Interviewer: The target is the bacterial pyrroloquinoline quinone biosynthesis protein PqqC: MANTELLARIDAAIAEKSLLKHPFYQGWQAGKLSREALQLYAAQYYRHVEAFPKHLRVLAARTEGPLQGLIRENLAEEENLEGSHPKLWRDFAAAVGVGEDDITCCPALPGTQAVVQTFREICGDRPVAEAVAALYAYEAQVPEIATTKIDGLKNFYGVTQSEGLAYFTVHEEADKAHRAAWRGWLEEHADGNEEEILATTNEVLDALWGALDAVHCEKQEVRM

The starting nanobody, numbered sequentially along its chain, is: EVQLQASGGGFVQPGGSLRLSCAASGSTFNVFVVGWFRQAPGKEREFVSAIATFGSDISYYADSVKGRFTISRDNSKNTVYLQMNSLRAEDTATYYCAPVGPGRPSSEYDYWGQGTQVTVSS

Computed backbone of the complex, before any changes:
């Protein structure tokens, strides 16, 4: 079986359901996202950011050998830098007017809960090839998303200091290496049911879209 | 909707070369990956190679053709090429080009045309 065709299908799924096509990010890119929508996003998406290292830790605990090494390197990036990645997100949140109390007092929307639960289930309970495909589907997009966010924050929302941008500048570079590592593993070692791997890939892409849907609403008009 | 047309097949001796073309017309807006597939009589259609229609030169090769076939793209002509070198008898097949998507490869696409015949024979 040629894992190369599987990768082509995964890449096609990512392109089809690219997060940058979502009206939320289109509004961010055009400067049409309201400050209130940006603030809600900062508070809500923090739950995904905080959970992501936990998902990696769970996956690492149930793997071994070279794959465990790749997962631990990714986890070290998430935790090793001056200021953990959740801390860097909180710096971004503060830069757009969302303090620690606002994050903790704001109830999680169903779409926010769903994306966290989806990754938790995939990393904790699904076959390893499906978990790596899900991580790839997310992280493969992050460098370009990070660039878009940095540009929008600088151009339209007055966030120009490195402290408020650090989360995105770190991910803009680091996730190029992360997507290459996940891709290489999938090409060389993915096994199991190809249709289930693609179904899980689509499930995580849908959950990520759903998290954006949750913070994007018609009365905010960010799709305009 | 996109229309993909494969051409460039022919007869060639073992060890020879051919270049196939896949010309796109119509709307290519939602075509992100273009693939080459082949089918020999009595066999199932199989994946040969693919290339992303966007950005970087991301290409994909089946193990059976890696190192012998090279896929490429000319954006100005909306055409994908498959350079086939060191051809073998087992490469004899009808070659098709089609969009590659996350769904079922052969049943998800109505773009399968007549294809182009490649025959490798002494």
């Amino acid at each position: 079986m040629a894992n190369t065709e599987l990768l082509a299908r995964i890449d096609a799924a990512i392109a089809e359901k690219s997060l940058l096509k979502h009206p939320f990010y289109q509004g961010w890119q055009a400067g049409k996202l309201s400050r209130e929508a940006l603030q809600l996003y900062a508070a809500q998406y923090y739950r995904h950011v905080e959970a992501f290292p936990k998902h990696l830790r769970v996956l690492a605990a149930r793997t071994e050998g070279p794959l465990q090494g790749l997962i631990r390197e990714n986890l070290a990036e998430e935790e090793n830098l001056e200021g953990s990645h959740p801390k860097l997100w909180r710096d971004f949140a503060a830069a757009v007017g969302v303090g620690e109390d606002d994050i903790t007092c704001c109830p999680a929307l169903p779409g926010t809960q769903a994306v966290v639960q989806t990754f938790r289930e995939i990393c904790g309970d699904r076959p390893v090839a499906e978990a790596v495909a899900a991580l790839y589907a997310y992280e493969a997009q992050v460098p370009e998303i990070a660039t878009t966010k940095i540009d929008g924050l600088k151009n339209f929302y007055g966030v120009t200091q490195s402290e408020g941008l650090a989360y995105f500048t770190v991910h803009e570079e680091a996730d190029k290496a992360h997507r290459a590592a996940w891709r290489g593993w999938l090409e060389e070692h993915a096994d199991g049911n190809e249709e289930e791997i693609l179904a899980t890939t689509n499930e995580v892409l849908d959950a990520l879209w759903g998290a954006l849907d949750a913070v994007h609403c018609e009365k905010q008009e960010v799709r305009m | 909707e996109v229309q993909l047309q494969a051409s460039g097949g022919g007869f060639v001796q073992p060890g020879g070369s051919l270049r196939l073309s896949c010309a796109a017309s119509g709307s290519t807006f939602n075509v992100f990956v273009v693939g080459w597939f082949r089918q020999a009589p009595g066999k199932e259609r199989e994946f040969v190679s693919a290339i992303a229609t966007f950005g970087s030169d991301i290409s994909y090769y089946a193990d059976s053709v890696k190192g012998r076939f090279t896929i490429s793209r000319d954006n100005s002509k909306n055409t994908v090429y498959l350079q086939m070198n060191s051809l073998r008898a087992e490469d004899t097949a009808t070659y098709y080009c089609a969009p590659v998507g996350p769904g079922r490869p052969s049943s998800e696409y109505d773009y399968w045309g007549q294809g182009t015949q490649v025959t490798v024979s002494s």

Designer: No binder here has been made or tested; structures and binding effects alike are predictions.

Interviewer: How do you rate P102W with R104E, both in the binder's CDR3?

Designer: Very harmful to binding, most likely. P102 rests against target A12 and A13 and makes a backbone hydrogen bond to target R9, which R104 only grazes. The variant has no reliable pose, so neither change can be singled out. We keep the starting design.

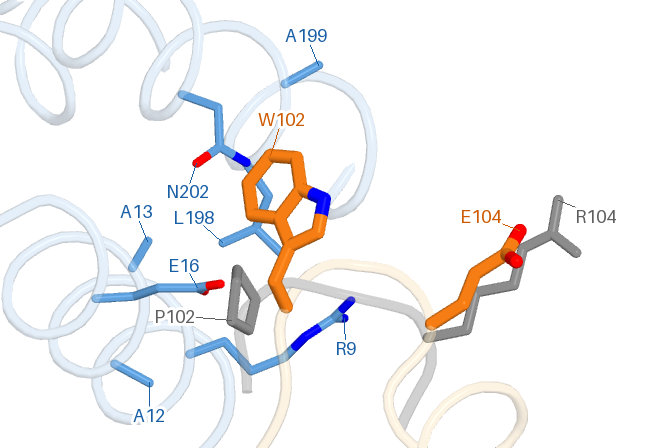
P102W and R104E near target R9, A12 and A13, with old side chains gray, new ones orange and target residues blue. Only one of the repeated predictions is pictured each time, with dashes for its possible hydrogen bonds; the text goes by what most predictions agree on, which may be fewer bonds.

Interviewer: Is P102Q alone worth pursuing?

Designer: No, it is predicted to bind far worse. Replacing the proline is enough to lose a dependable pose. Its compact ring probably suits the small alanines on the target helix while holding the loop in shape for the bond to R9.

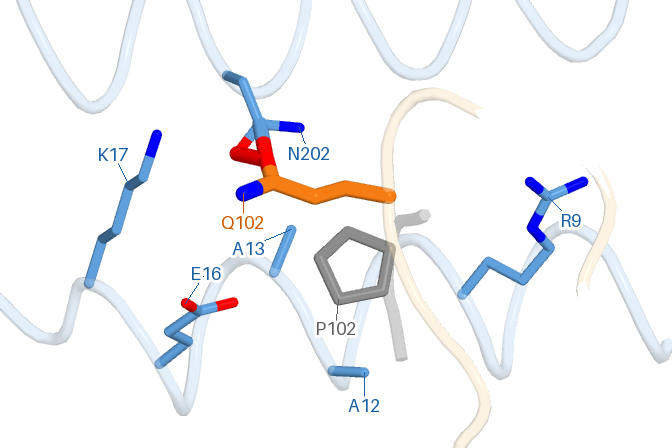
P102Q beside target R9, A12, A13 and E16.

Interviewer: Does F32G with V100K improve affinity?

Designer: No, predicted affinity drops sharply. F32 in CDR1 lies against target A15 and E16, and V100 in CDR3 against target A8 and R9. No convincing complex emerges afterward. Glycine removes a packing surface and lysine may bring positive charge near R9, so either could be responsible.

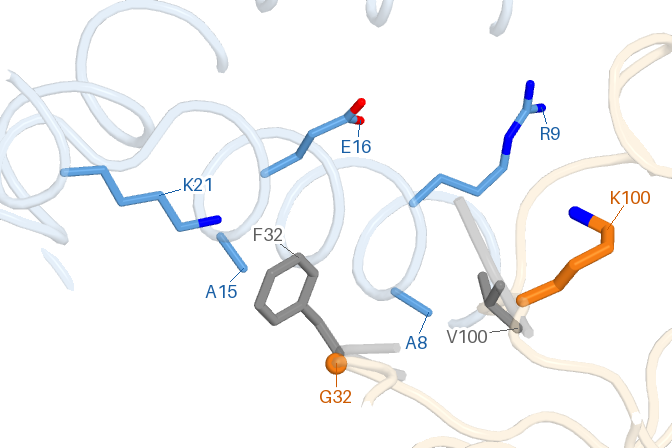
F32G and V100K with target A8, R9, A15 and E16.

Interviewer: Do V33I and G101F push affinity up or down?

Designer: Far down, by prediction. V33 in CDR1 sits on target A12, while G101 in CDR3 just brushes target R9 and A12. The variant cannot be placed with confidence. Adding bulk at both positions may crowd the helix.

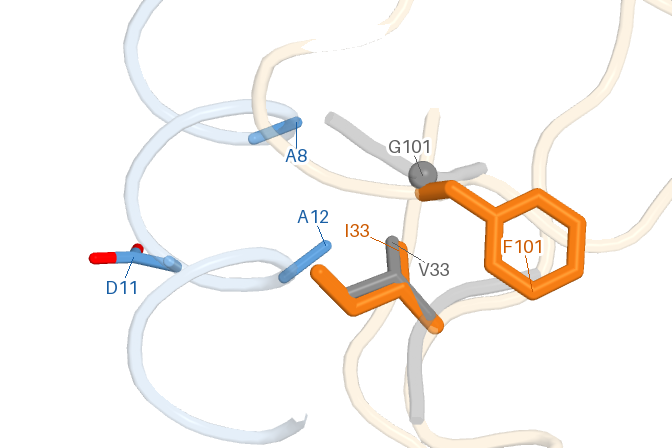
V33I and G101F near target A8, D11 and A12.

Interviewer: Should I worry about binding with V100T and G101L?

Designer: Yes, it is predicted to worsen greatly. Threonine puts a hydroxyl where valine meets target A8 and R9, and leucine adds a side chain where glycine hardly reaches the target. Poorer nonpolar packing at binder position 100 is plausible, but there is no trustworthy pose to show it. The starting sequence remains the working design.

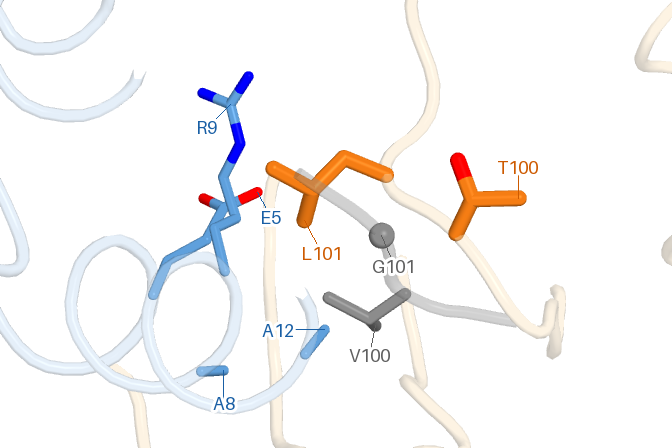
V100T and G101L with target E5, A8, R9 and A12.

Interviewer: How would you rate P105R in CDR3?

Designer: Beneficial, most likely. Proline leans on target R9, whereas arginine reaches target E5 and E194 and forms salt bridges with both. A long, positive side chain appears to suit these acidic helix residues. P105R enters the working design.

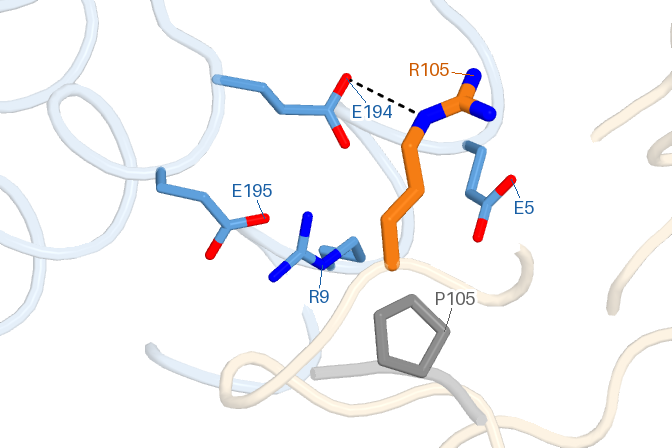
P105R among target E5, R9, E194 and E195.

Interviewer: Is the P102Y variant worth taking further?

Designer: No, its computed binding is far worse. In the working design, proline nestles against target A12, A13 and E16 and keeps its backbone bond to R9. Tyrosine, like glutamine, leaves the pose uncertain, suggesting that an aromatic ring cannot replace proline's shape and rigidity.

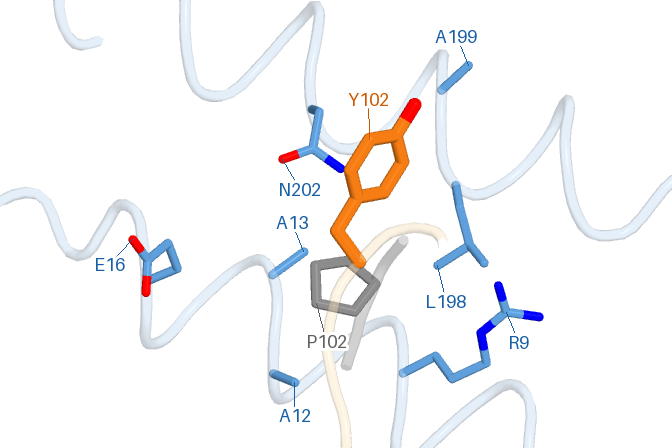
P102Y near target R9, A12, A13 and E16.

Interviewer: Tell me whether F32Y with V33W improves affinity.

Designer: No, affinity is expected to fall steeply. Binder F32 touches target A15 and V33 touches target A12, but the variant finds no credible pose. Tryptophan may be too large so close to the helix, though tyrosine's added hydroxyl could also matter. CDR1 stays as it is.

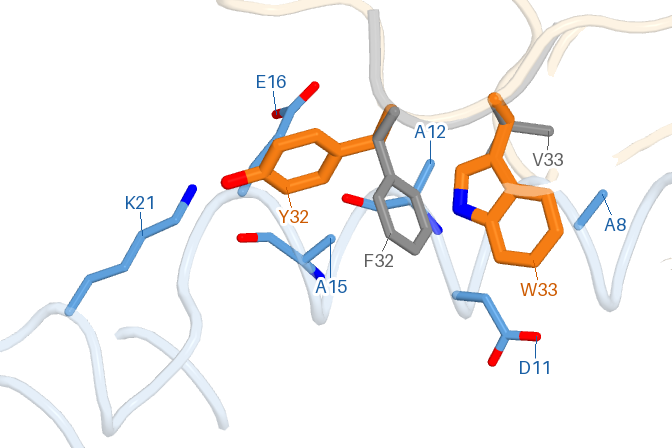
F32Y and V33W with target D11, A12, A15 and E16.

Interviewer: Which way do G55F and I58T, in CDR2, move affinity?

Designer: Up, in the prediction. Glycine has no consistent contact, while F55 reaches target I14, A140, Q141 and R179, plausibly spreading its ring across neighboring helices. I58 only skims target D11 and R183, whereas T58 settles against R183. Elsewhere, binder F54 gains packing on target A15, and framework K66 gains a salt bridge to target E187. The changes share the credit, and both are carried forward.

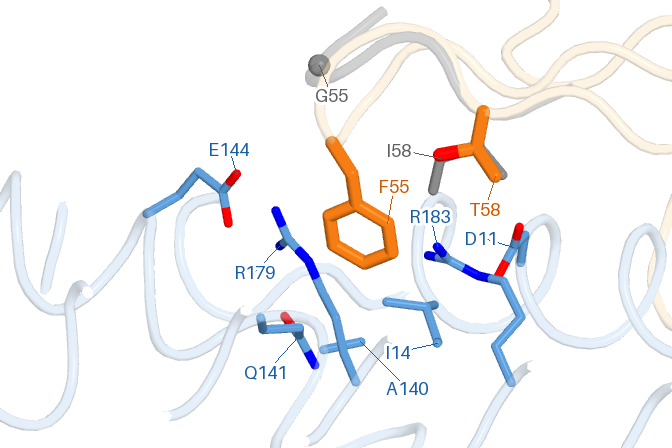
G55F and I58T with target I14, A140, Q141, R179 and R183.

Interviewer: Is there any cause for concern with A50F and R104D?

Designer: Yes, binding is predicted to be much weaker. A50 in CDR2 lightly touches target A8, and binder R104 now makes a backbone hydrogen bond to target R9. The variant's placement is unresolved. Phenylalanine may not fit, or the charge reversal may disturb CDR3. Neither is kept.

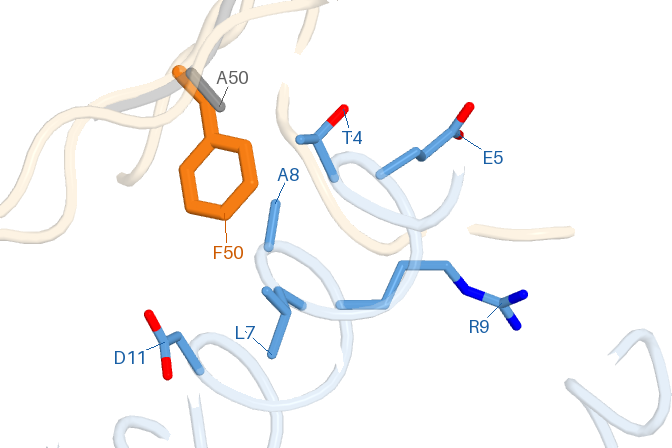
A50F near target T4, L7, A8 and D11.

Interviewer: What is your rating of V33T with F54D?

Designer: Strongly harmful, most likely. Binder V33 packs against target D11 and A12, and F54 against target D11, I14 and A15. Afterward, T33 only grazes A12, and D54 scarcely reaches target A15 and K21. Binder F32 and T58 lose their packing too. Binder R105 gains contact with target R9, but binder E108 ends up near the similarly charged target E195.

The likely lesson is that this stretch of helix prefers nonpolar partners, and target D11 may also repel aspartate. The working design stands.

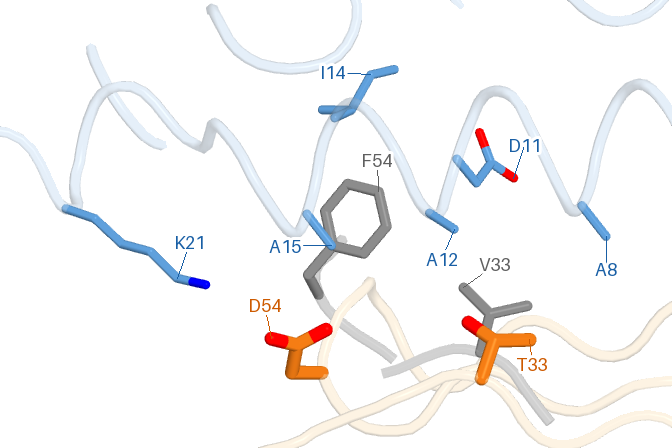
V33T and F54D with target D11, A12, I14, A15 and K21.

Interviewer: Is T58I with R104S worth pursuing?

Designer: No, modelled binding is far worse. Yet I58 still rests on target R183, and S104 keeps the backbone bond to target R9. The contacts don't explain the loss. We retain T58 and R104.

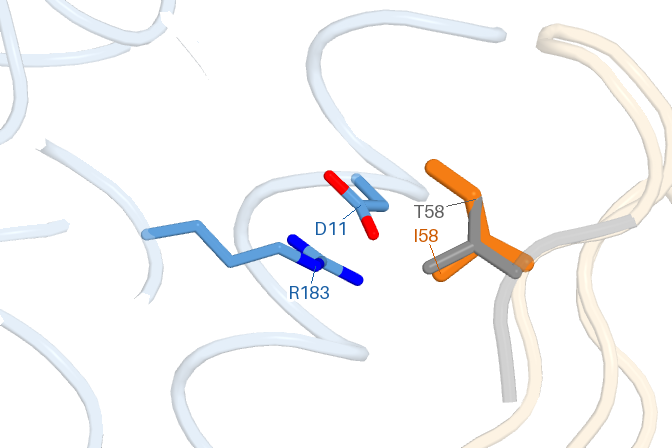
T58I beside target D11 and R183.

Interviewer: Does affinity improve with G101L and R104K?

Designer: Yes, predicted affinity improves, and both join the working design. L101 only brushes target R9, where glycine brushes R9 and A12, and K104 preserves arginine's backbone bond to R9. Binder V100 gains packing on target A12, so the loop may sit more snugly.

G101L also appears in the losing pair with V100T. Leucine can evidently be accommodated here, but both its partner change and the background differ, so that doesn't isolate V100T as the cause.

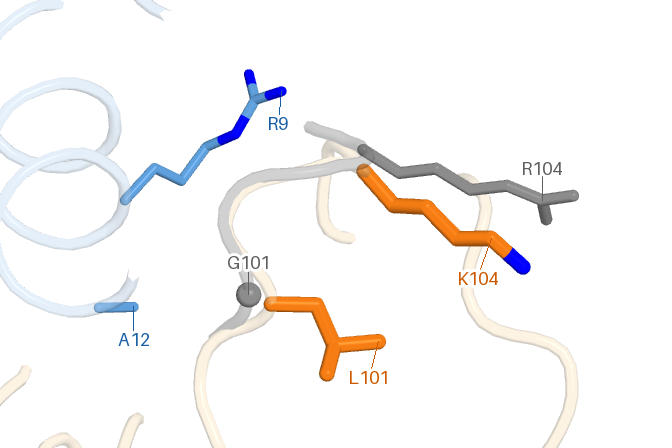
G101L and R104K near target R9 and A12.

Interviewer: In your view, do F54I and S106A send affinity up or down?

Designer: Up, as computed. In the working design, F54 in CDR2 packs against target I14, while I54 covers target D11, I14 and A15. The branched nonpolar side chain may fit the helix more closely. In CDR3, A106 gives up serine's side-chain hydrogen bond to target E5 but keeps the backbone one. Binder F55 also gains contact with target E144. The two changes can't be weighed separately, and both are kept.

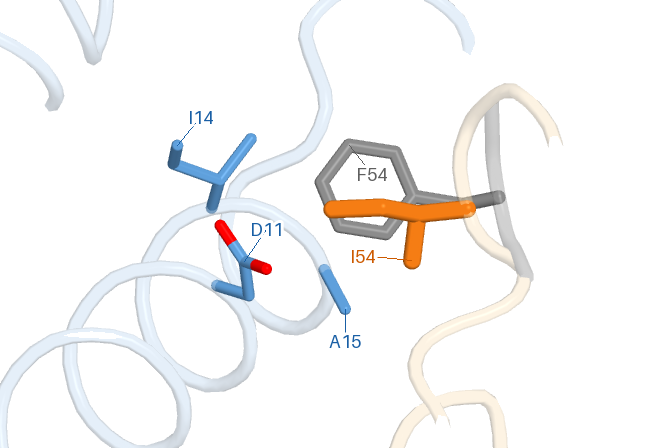
F54I with target D11, I14 and A15.

Interviewer: Which design is best overall?

Designer: The one carrying F54I, G55F, I58T, G101L, R104K, P105R and S106A. It is predicted to bind far better than the start, with a confidently modelled interface: EVQLQASGGGFVQPGGSLRLSCAASGSTFNVFVVGWFRQAPGKEREFVSAIATIFSDTSYYADSVKGRFTISRDNSKNTVYLQMNSLRAEDTATYYCAPVLPGKRASEYDYWGQGTQVTVSS

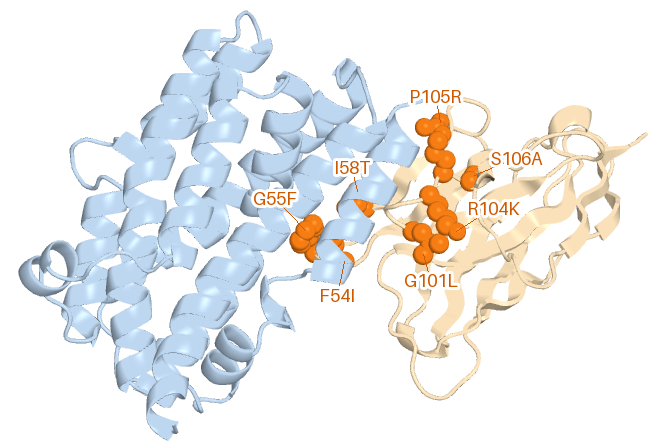
The whole final complex, with the target pale blue, the binder pale orange and side chains that differ from the start as orange spheres.

Interviewer: What does this target want from a binder?

Designer: The predictions favor close, mostly nonpolar packing along the target helix from T4 to E16, supplied by binder F32, V33, A52, I54, V100 and P102. Proline at 102 has the clearest support, since both lone replacements fare badly. The framework contributes F47 and Y60, which hydrogen-bonds to target D11. Backbone bonds link binder Y61 to target T4, P102 and K104 to target R9, and A106 to target E5.

Beyond that helix, they favor an aromatic ring at binder 55 against target A140, Q141, E144 and R179, and threonine at 58 against target R183. Positive side chains meet the target's acids, R105 pairing with E194 despite the nearby target R9, and K66 with E187. Every improved design also keeps a positive residue at 104.

They argue against replacing P102 and, more tentatively because those changes come in pairs, against removing the ring at binder 32, adding bulk at 33 or 50, or putting polar or charged side chains at 33, 54 or 100.